Designing a minibinder against MshD_2

The binder covered a largely helical surface of the MshD_2 protein from Rhodobacterales, where a patch of hydrophobic side chains lay among several arginines and a few acidic residues. All structures and binding effects described here came from computation rather than measurement.

Target sequence: MTVRRLEPEDGEAWFRLLVEGATLFPAAFLQTPGEARATPRDRLPSIMRDGHHWGVFEGDDLVGFASIRFQTLSRMAHRAYLGPFYIRPAWQGTGAAYRLLDGVLAILRESGIRQVDLWVAEANGRAFAFYERHGFVKVGRMPRAVIMEDTGPEADLLMVAMLDGADPSV

Starting binder, 82 residues: MTKEEKIRELGYIFLDLYQKYGKEKARELVLENYGGELEAEELTDLMAYVDVVYQKYGPKGATSEEIVDAAVDVLIFNIKNR

Predicted complex (target, then binder):
Amino acid sequence: MTVRRLEPEDGEAWFRLLVEGATLFPAAFLQTPGEARATPRDRLPSIMRDGHHWGVFEGDDLVGFASIRFQTLSRMAHRAYLGPFYIRPAWQGTGAAYRLLDGVLAILRESGIRQVDLWVAEANGRAFAFYERHGFVKVGRMPRAVIMEDTGPEADLLMVAMLDGADPSV
Amino acid sequence: MTKEEKIRELGYIFLDLYQKYGKEKARELVLENYGGELEAEELTDLMAYVDVVYQKYGPKGATSEEIVDAAVDVLIFNIKNR
């Protein structure tokens, strides 16, 4: 498995994973399946080029992706946001998630990022435990972060990983 | 039999075996007895999608048809968009 930045040529593969993830794991994606499917196909190359998306690959096959948003204001430039983070179901439990997260965190550390934050659904204990094992700590809660068609309002938990060893409680 | 009909039939077979013997045994039996009926990756994906949908909606009373239809819809979308 290799981890690399997604290129314009990866746009169709990324799109398939976006729709798959929004369909199978709706609490982990803000977009509904219909909203994801509505992504303009002619915009896929620019979405890859202008955004910061990384993939984990098995050979030529994209099996997971993670998206990063950097902060451009100088007071916030030490921060990056991670989301979404997705592994195809057939590749869960194979180490693909660890490879992708480790790869992305290493890239961010090399870029001078000192902390990474993300939101994880409160009901998703597996994802929460996965992030905890990678040094993320819960620092907040967003009530009614999304409204799900089947379960109604669901909260998200805010987690932060300090890449420079600082204490997140300060 | 169309490819879509074969996929749906295999989805039902996997779900039935899963309910009887658990996920790991069901996967083994499907691969052993039906492994040539689809591309290996498509069959692996089908079983993974059925597993996800069954774990989420089975306890909430979803029928076998509802579970299989949801999983097949995801697989068919991915096949059509390769």
């Amino acid at each position: 498995m290799t981890v690399r930045r997604l290129e314009p040529e990866d746009g169709e593969a990324w799109f398939r994973l976006l729709v798959e993830g929004a369909t199978l794991f709706p609490a982990a994606f803000l977009q509904t399946p219909g909203e994801a499917r509505a992504t303009p196909r002619d915009r896929l190359p620019s979405i890859m080029r202008d955004g910061h998306h990384w993939g984990v690959f098995e050979g030529d096959d994209l099996v997971g992706f993670a998206s990063i948003r950097f902060q451009t204001l100088s007071r916030m430039a030490h921060r990056a946001y991670l989301g979404p983070f997705y592994i195809r179901p057939a590749w869960q439990g194979t180490g693909a998630a660890y490879r992708l997260l480790d790869g992305v965190l290493a890239i961010l550390r090399e870029s001078g990022i000192r902390q990474v934050d993300l939101w994880v659904a409160e009901a998703n204990g597996r994802a929460f435990a996965f992030y905890e094992r990678h040094g993320f700590v819960k620092v907040g809660r967003m009530p009614r972060a999304v409204i799900m068609e089947d379960t109604g309002p669901e909260a998200d938990l805010l987690m932060v990983a300090m890449l420079d060893g600082a204490d997140p409680s300060v | 039999m169309t490819k879509e009909e074969k996929i749906r039939e295999l989805g039902y077979i996997f779900l039935d075996l899963y309910q009887k013997y658990g996920k790991e045994k069901a996967r083994e039996l499907v691969l052993e007895n039906y492994g040539g009926e689809l591309e290996a990756e498509e069959l692996t994906d089908l079983m993974a999608y059925v597993d996800v949908v069954y774990q989420k909606y089975g306890p909430k009373g979803a029928t076998s048809e509802e579970i299989v239809d949801a999983a097949v819809d995801v697989l068919i979308f991915n096949i059509k968009n390769r």

Helix 3 of the binder lay across the target's L24, F25, R88, P89 and A90. Helix 4 ran along the target's F15, R16, V19 and T23 and reached its R37 and R41, while both helices touched its E20 and L24. Each candidate was made from the best design so far and compared with it.

1. The mutation D45A removed an aspartate in binder helix 3 that formed a salt bridge with the target's R88. Predicted affinity fell sharply, and the mutation was dropped. The complex could no longer be modelled reliably, so the contacts of the alanine were unknown, but the charge pair had probably helped to hold the helix in place.

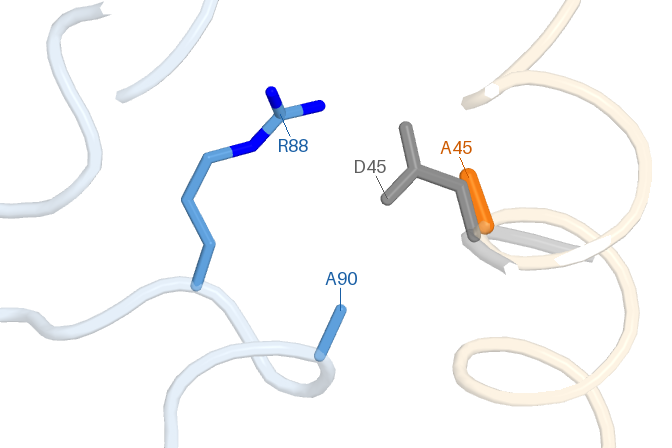
D45A beside the target's R88 and A90, with the old side chain in gray, the new one in orange and target residues in blue. Here and below, any dashes link polar atoms that lie close in one sampled model; the text counts only contacts that most of the models share.

2. In binder helix 4, F77I replaced a ring that rested against the target's F15, V19 and R37. This candidate scored far below the starting design. No trustworthy binding arrangement emerged. Isoleucine is hydrophobic too, but shorter and branched, which suggested that the site needed the reach or flat shape of the ring.

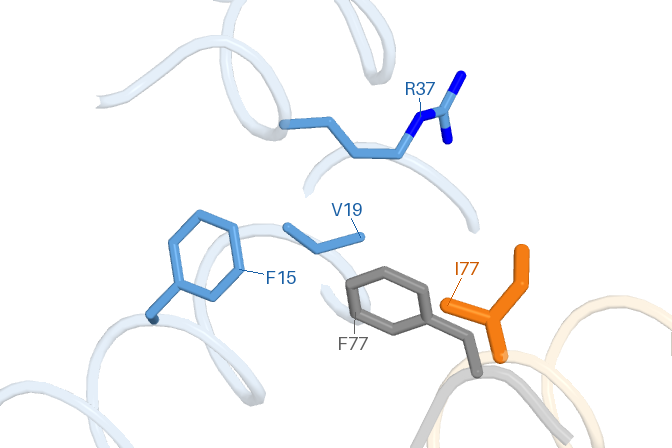
F77I with the target's F15, V19 and R37.

3. N78E changed a helix 4 asparagine that hydrogen-bonded to the target's E20. The binder was predicted to bind much more weakly, and its placement became uncertain. A likely reason was that a hydrogen bond donor had given way to a negative charge facing another negative charge.

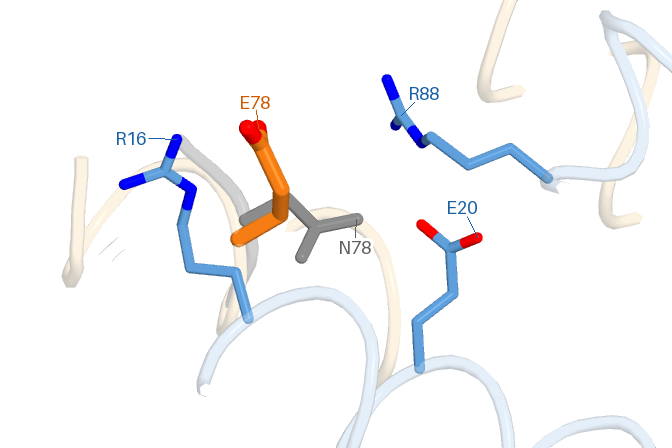
N78E near the target's R16, E20 and R88.

4. V74S put serine in place of a helix 4 valine that sat against the target's T23 and L24. Predicted affinity fell steeply. There was no dependable model of the complex to inspect, although a small polar side chain would be expected to cover this nonpolar spot poorly.

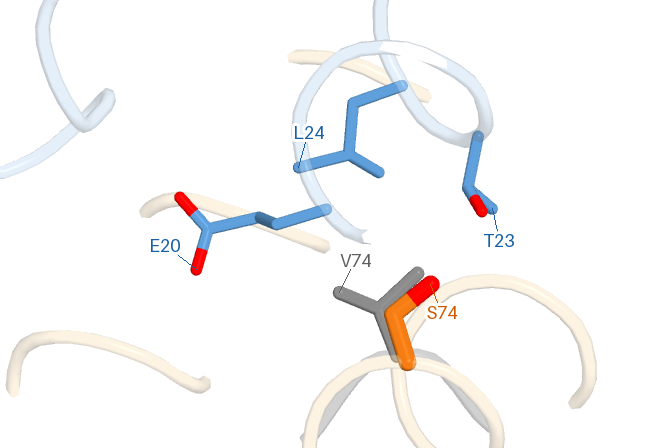
V74S with the target's E20, T23 and L24.

5. A48Q lengthened a helix 3 residue whose methyl group met the target's P89 and A90. The candidate scored far below the starting design, which remained the best so far. The binder could not be placed with confidence, perhaps because glutamine did not fit where the two proteins came so close.

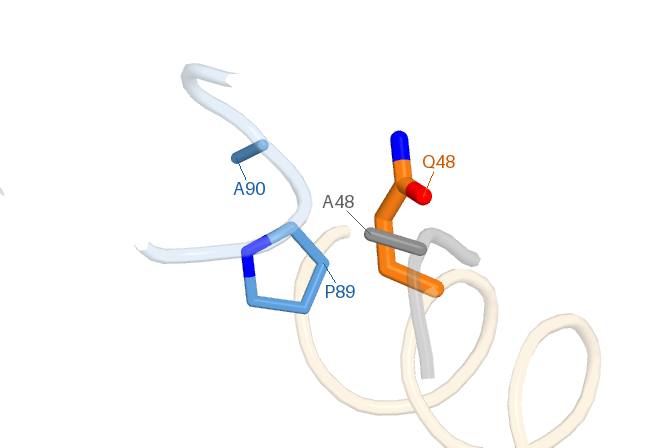
A48Q opposite the target's P89 and A90.

6. Farther along helix 3, K56Q replaced a lysine that only grazed the target's P26. The candidate was predicted to bind more tightly, and the mutation was carried forward. Q56 formed a hydrogen bond to the backbone of the target's L24. The shorter, neutral amide seemed to have turned a loose contact into a specific one.

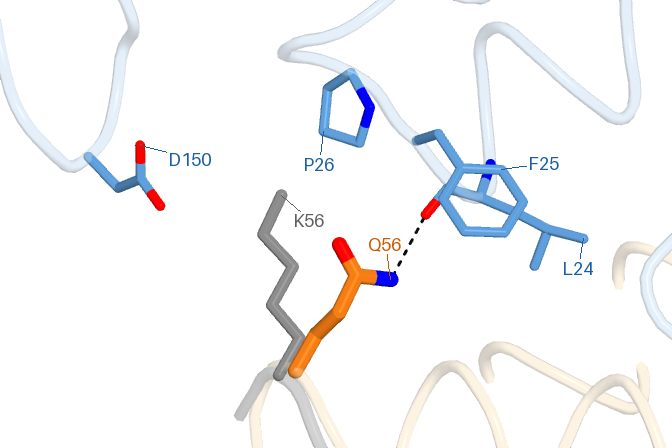
K56Q with the target's L24, F25, P26 and D150.

7. F77R exchanged the binder's ring, which contacted the target's F15, V19 and R37, for a long, positive side chain. Predicted affinity fell, so phenylalanine stayed. R77 lay close to the like charge of the target's R37. The binder's V74 also lost contact with target E20 and T23, and its N81 lost a hydrogen bond to target R41. Repulsion and lost packing may together have unsettled helix 4.

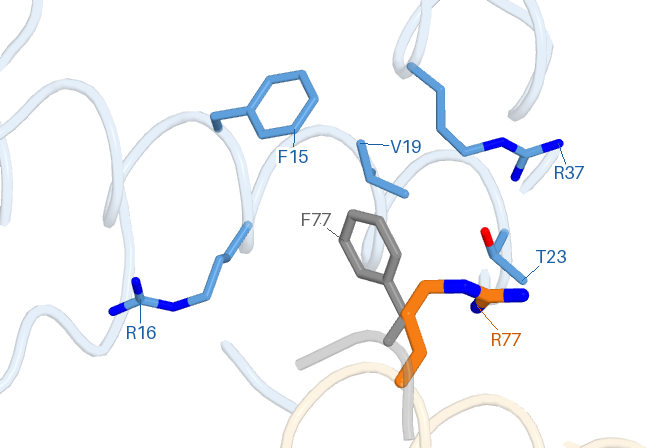
F77R among the target's F15, R16, V19, T23 and R37.

8. E9K reversed a charge in binder helix 1, at a position with no lasting contact with the target. The candidate scored about level with the best design so far and was not kept. The lysine found no partner either, as expected so far from the interface.

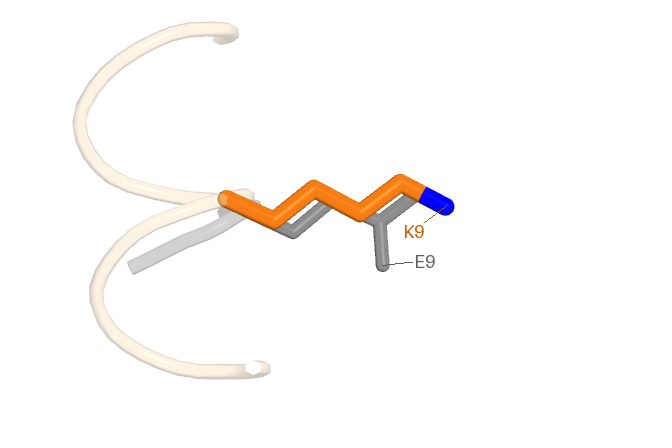
E9K, with no target residue near enough to be drawn.

9. A70I enlarged a helix 4 alanine that made no consistent contact with the target. Predicted affinity rose, and I70 was kept along with Q56. The isoleucine brushed the target's T23 and L24, and the binder's Q56 now leaned on target F25. Extending the hydrophobic face probably helped, though such light contacts explained the gain only in part.

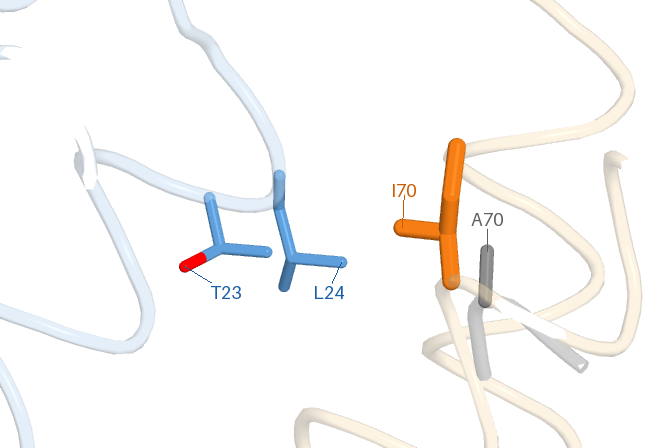
A70I beside the target's T23 and L24.

10. N78Q added one methylene to the binder amide that hydrogen-bonded to the target's E20. This candidate scored above the best design so far and took its place. Q78 lay against the target's R16 and hydrogen-bonded to its backbone. Glutamine is about as long as the glutamate tried earlier, so the opposite outcomes pointed to the value of a neutral side chain able to donate hydrogen bonds.

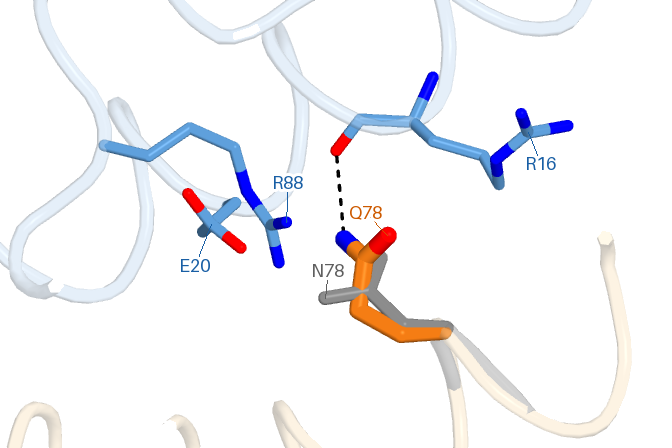
N78Q with the target's R16, E20 and R88.

11. D73S, F77L and R82Q came together. In binder helix 4, D73 had formed a salt bridge with target R37, and F77 had touched target F15, R16, V19 and R37. The binder's terminal R82 had rested on target R16. The candidate was predicted to bind far more weakly, and all three were discarded. S73 had no stable contact, L77 only skimmed target V19 and R37, and Q82 hardly reached target R16. The binder's Q78 gained contact with target E20, but its N81 lost the bond to target R41. Loss of the ring was a plausible cause, though the effects of the three mutations could not be separated.

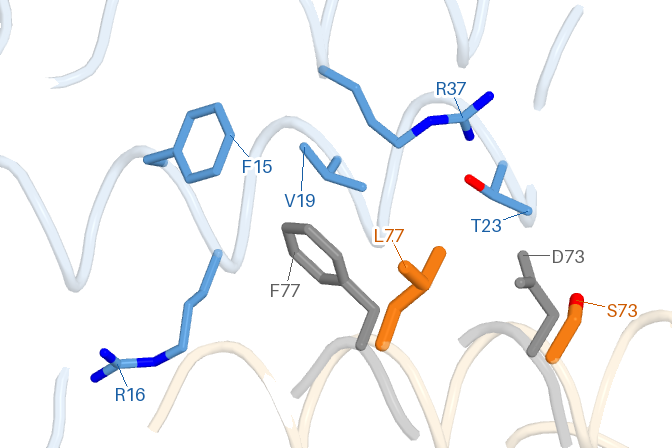
F77L and D73S with the target's F15, R16, V19, T23 and R37.

12. E39P placed proline in a binder loop, where the glutamate had no regular partner on the target. Predicted affinity was essentially unchanged, and the mutation was left behind. P39 also stayed clear of the target. A hydrogen bond appeared between the binder's Q55 and the target's R126, without evident benefit.

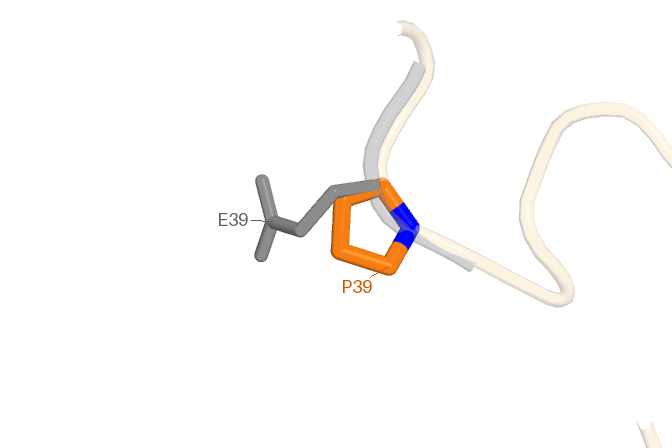
E39P, with no target residue close enough to be shown.

13. V52I added a carbon to a helix 3 valine nestled among the target's L24, F25 and P89. The candidate scored far below the best design so far. I52 still touched F25 and P89, but both it and the binder's V74 lost target L24. The pocket apparently fitted valine so closely that extra bulk disturbed the packing of both helices.

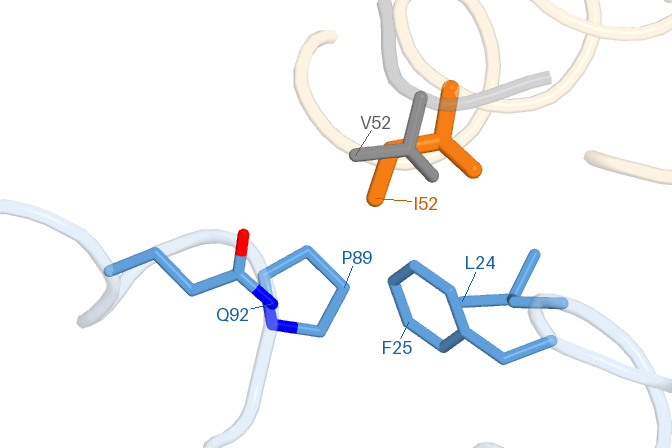
V52I with the target's L24, F25, P89 and Q92.

14. Y49M replaced a helix 3 tyrosine that hydrogen-bonded to the target's E20 and R88 and lay against its E20, L24 and P89. Predicted affinity fell, and tyrosine was retained. M49 touched only E20 and L24 and made neither hydrogen bond. The binder's V52 lost target L24, while its Q78 gained a bond to target E20. Methionine seemed to supply part of the ring's packing but nothing to replace the hydroxyl.

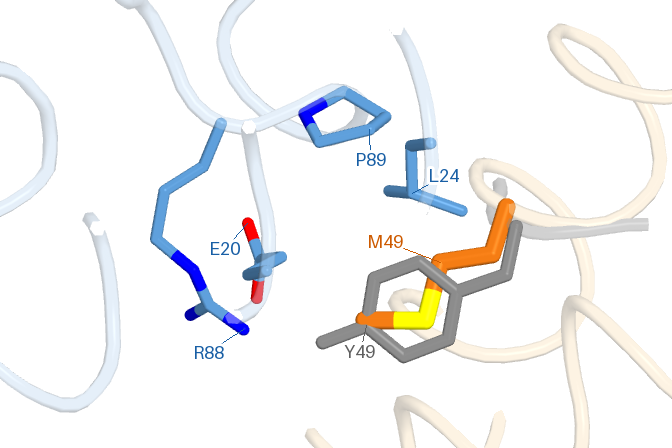
Y49M among the target's E20, L24, R88 and P89.

15. E41S, D73W and K80E were combined. E41, in binder helix 3, had been near the like charge of the target's D61. In helix 4, D73 had paired with target R37, and K80 had no persistent contact. The candidate was predicted to bind more tightly, and all three were carried forward. W73 spread over the target's V19, T23 and R37, whereas S41 and E80 did not steadily touch the target. The binder's Q78 gained a hydrogen bond to target E20, and its F77 gave up target R37. The broad ring may have outweighed the lost salt bridge, and relief of repulsion at position 41 may have helped, but no mutation was tested alone.

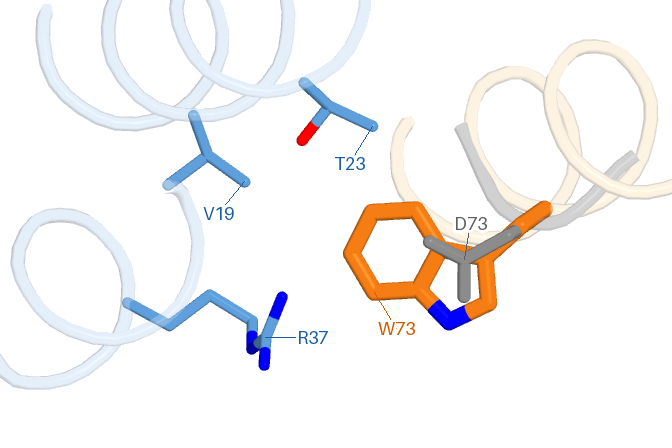
D73W with the target's V19, T23 and R37.

16. V52I was tried again in this new background, where the binder's valine still met the target's L24, F25 and P89. Predicted affinity fell, though less severely than before, and valine stayed. I52 again lost target L24, and this time the binder's Q56 lost target F25. The repeat supported the idea of a closely fitted pocket.

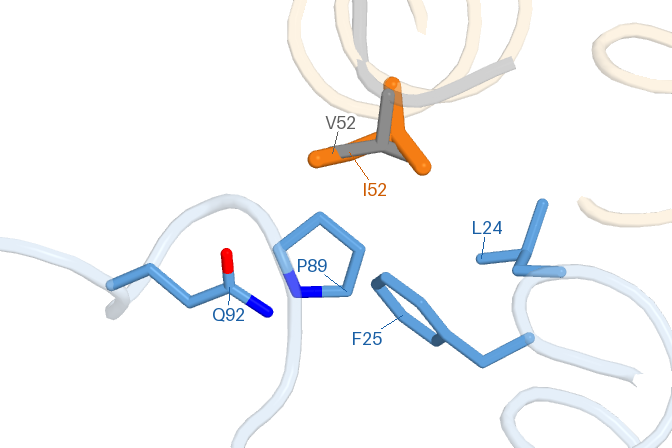
V52I in the new background, with the target's L24, F25, P89 and Q92.

17. A48V put a branched side chain on the helix 3 position that contacted the target's P89 and A90. The candidate scored far below the best design so far. V48 touched only P89, and the binder lost the contacts of Y49 with target P89 and Q56 with target F25, along with the bond from Q78 to target E20. Since both polar glutamine and nonpolar valine fared badly, size was the likely limit.

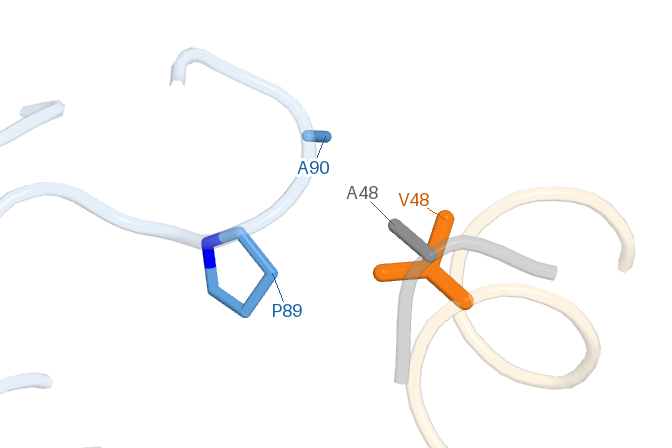
A48V opposite the target's P89 and A90.

18. F77A cut back to a methyl group the binder ring that lay on the target's F15, R16 and V19. The candidate was predicted to bind much more weakly and was set aside. A77 no longer held any contact. The binder's W73 lost target V19, and its Q78 and N81 lost their hydrogen bonds to target E20 and R41, respectively. With every replacement at position 77 faring worse, phenylalanine appeared to seat helix 4 for its neighbours.

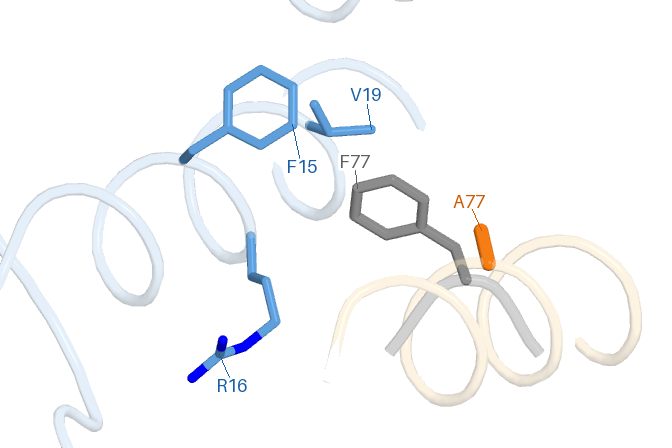
F77A with the target's F15, R16 and V19.

The best design overall was candidate 15, which carried E41S, K56Q, A70I, D73W, N78Q and K80E. It scored far above the starting design, and its interface was predicted with confidence.

Final binder: MTKEEKIRELGYIFLDLYQKYGKEKARELVLENYGGELEASELTDLMAYVDVVYQQYGPKGATSEEIVDIAVWVLIFQIENR

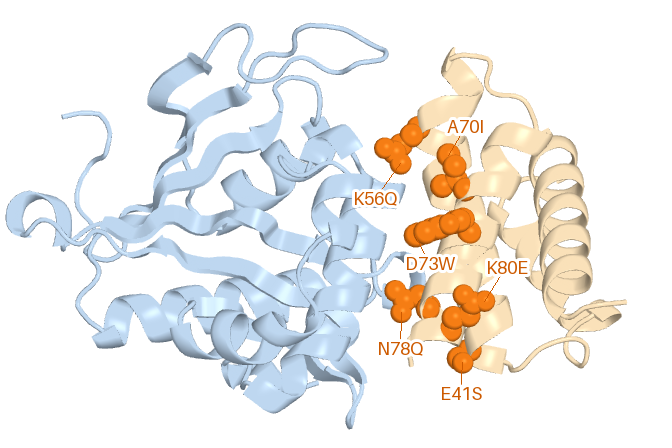
The whole final complex, with the target in pale blue, the binder in pale orange and the side chains that differ from the start as orange spheres.

On binder helix 3, the predictions favored aspartate at 45 to pair with target R88, and tyrosine at 49 to bond with target E20 and R88 while covering L24 and P89. They favored small, closely fitting side chains against target P89, namely alanine at 48 and valine at 52, and glutamine at 56 to reach the backbone of target L24.

On helix 4, they favored a hydrophobic face over the target's F15, V19, T23 and L24, built from isoleucine at 70, valine at 74 and phenylalanine at 77. Tryptophan at 73 extended that face, although its support came only from a combined change. Neutral amides completed the interface: glutamine at 78 bonded to target R16 and E20, and asparagine at 81, which was never varied, bonded to target R16 and R41. The changes to avoid, by these predictions, were extra bulk at 48 or 52, loss of the acid at 45 or of the rings at 49 and 77, a small polar residue at 74, a positive charge at 77 and a negative charge at 78.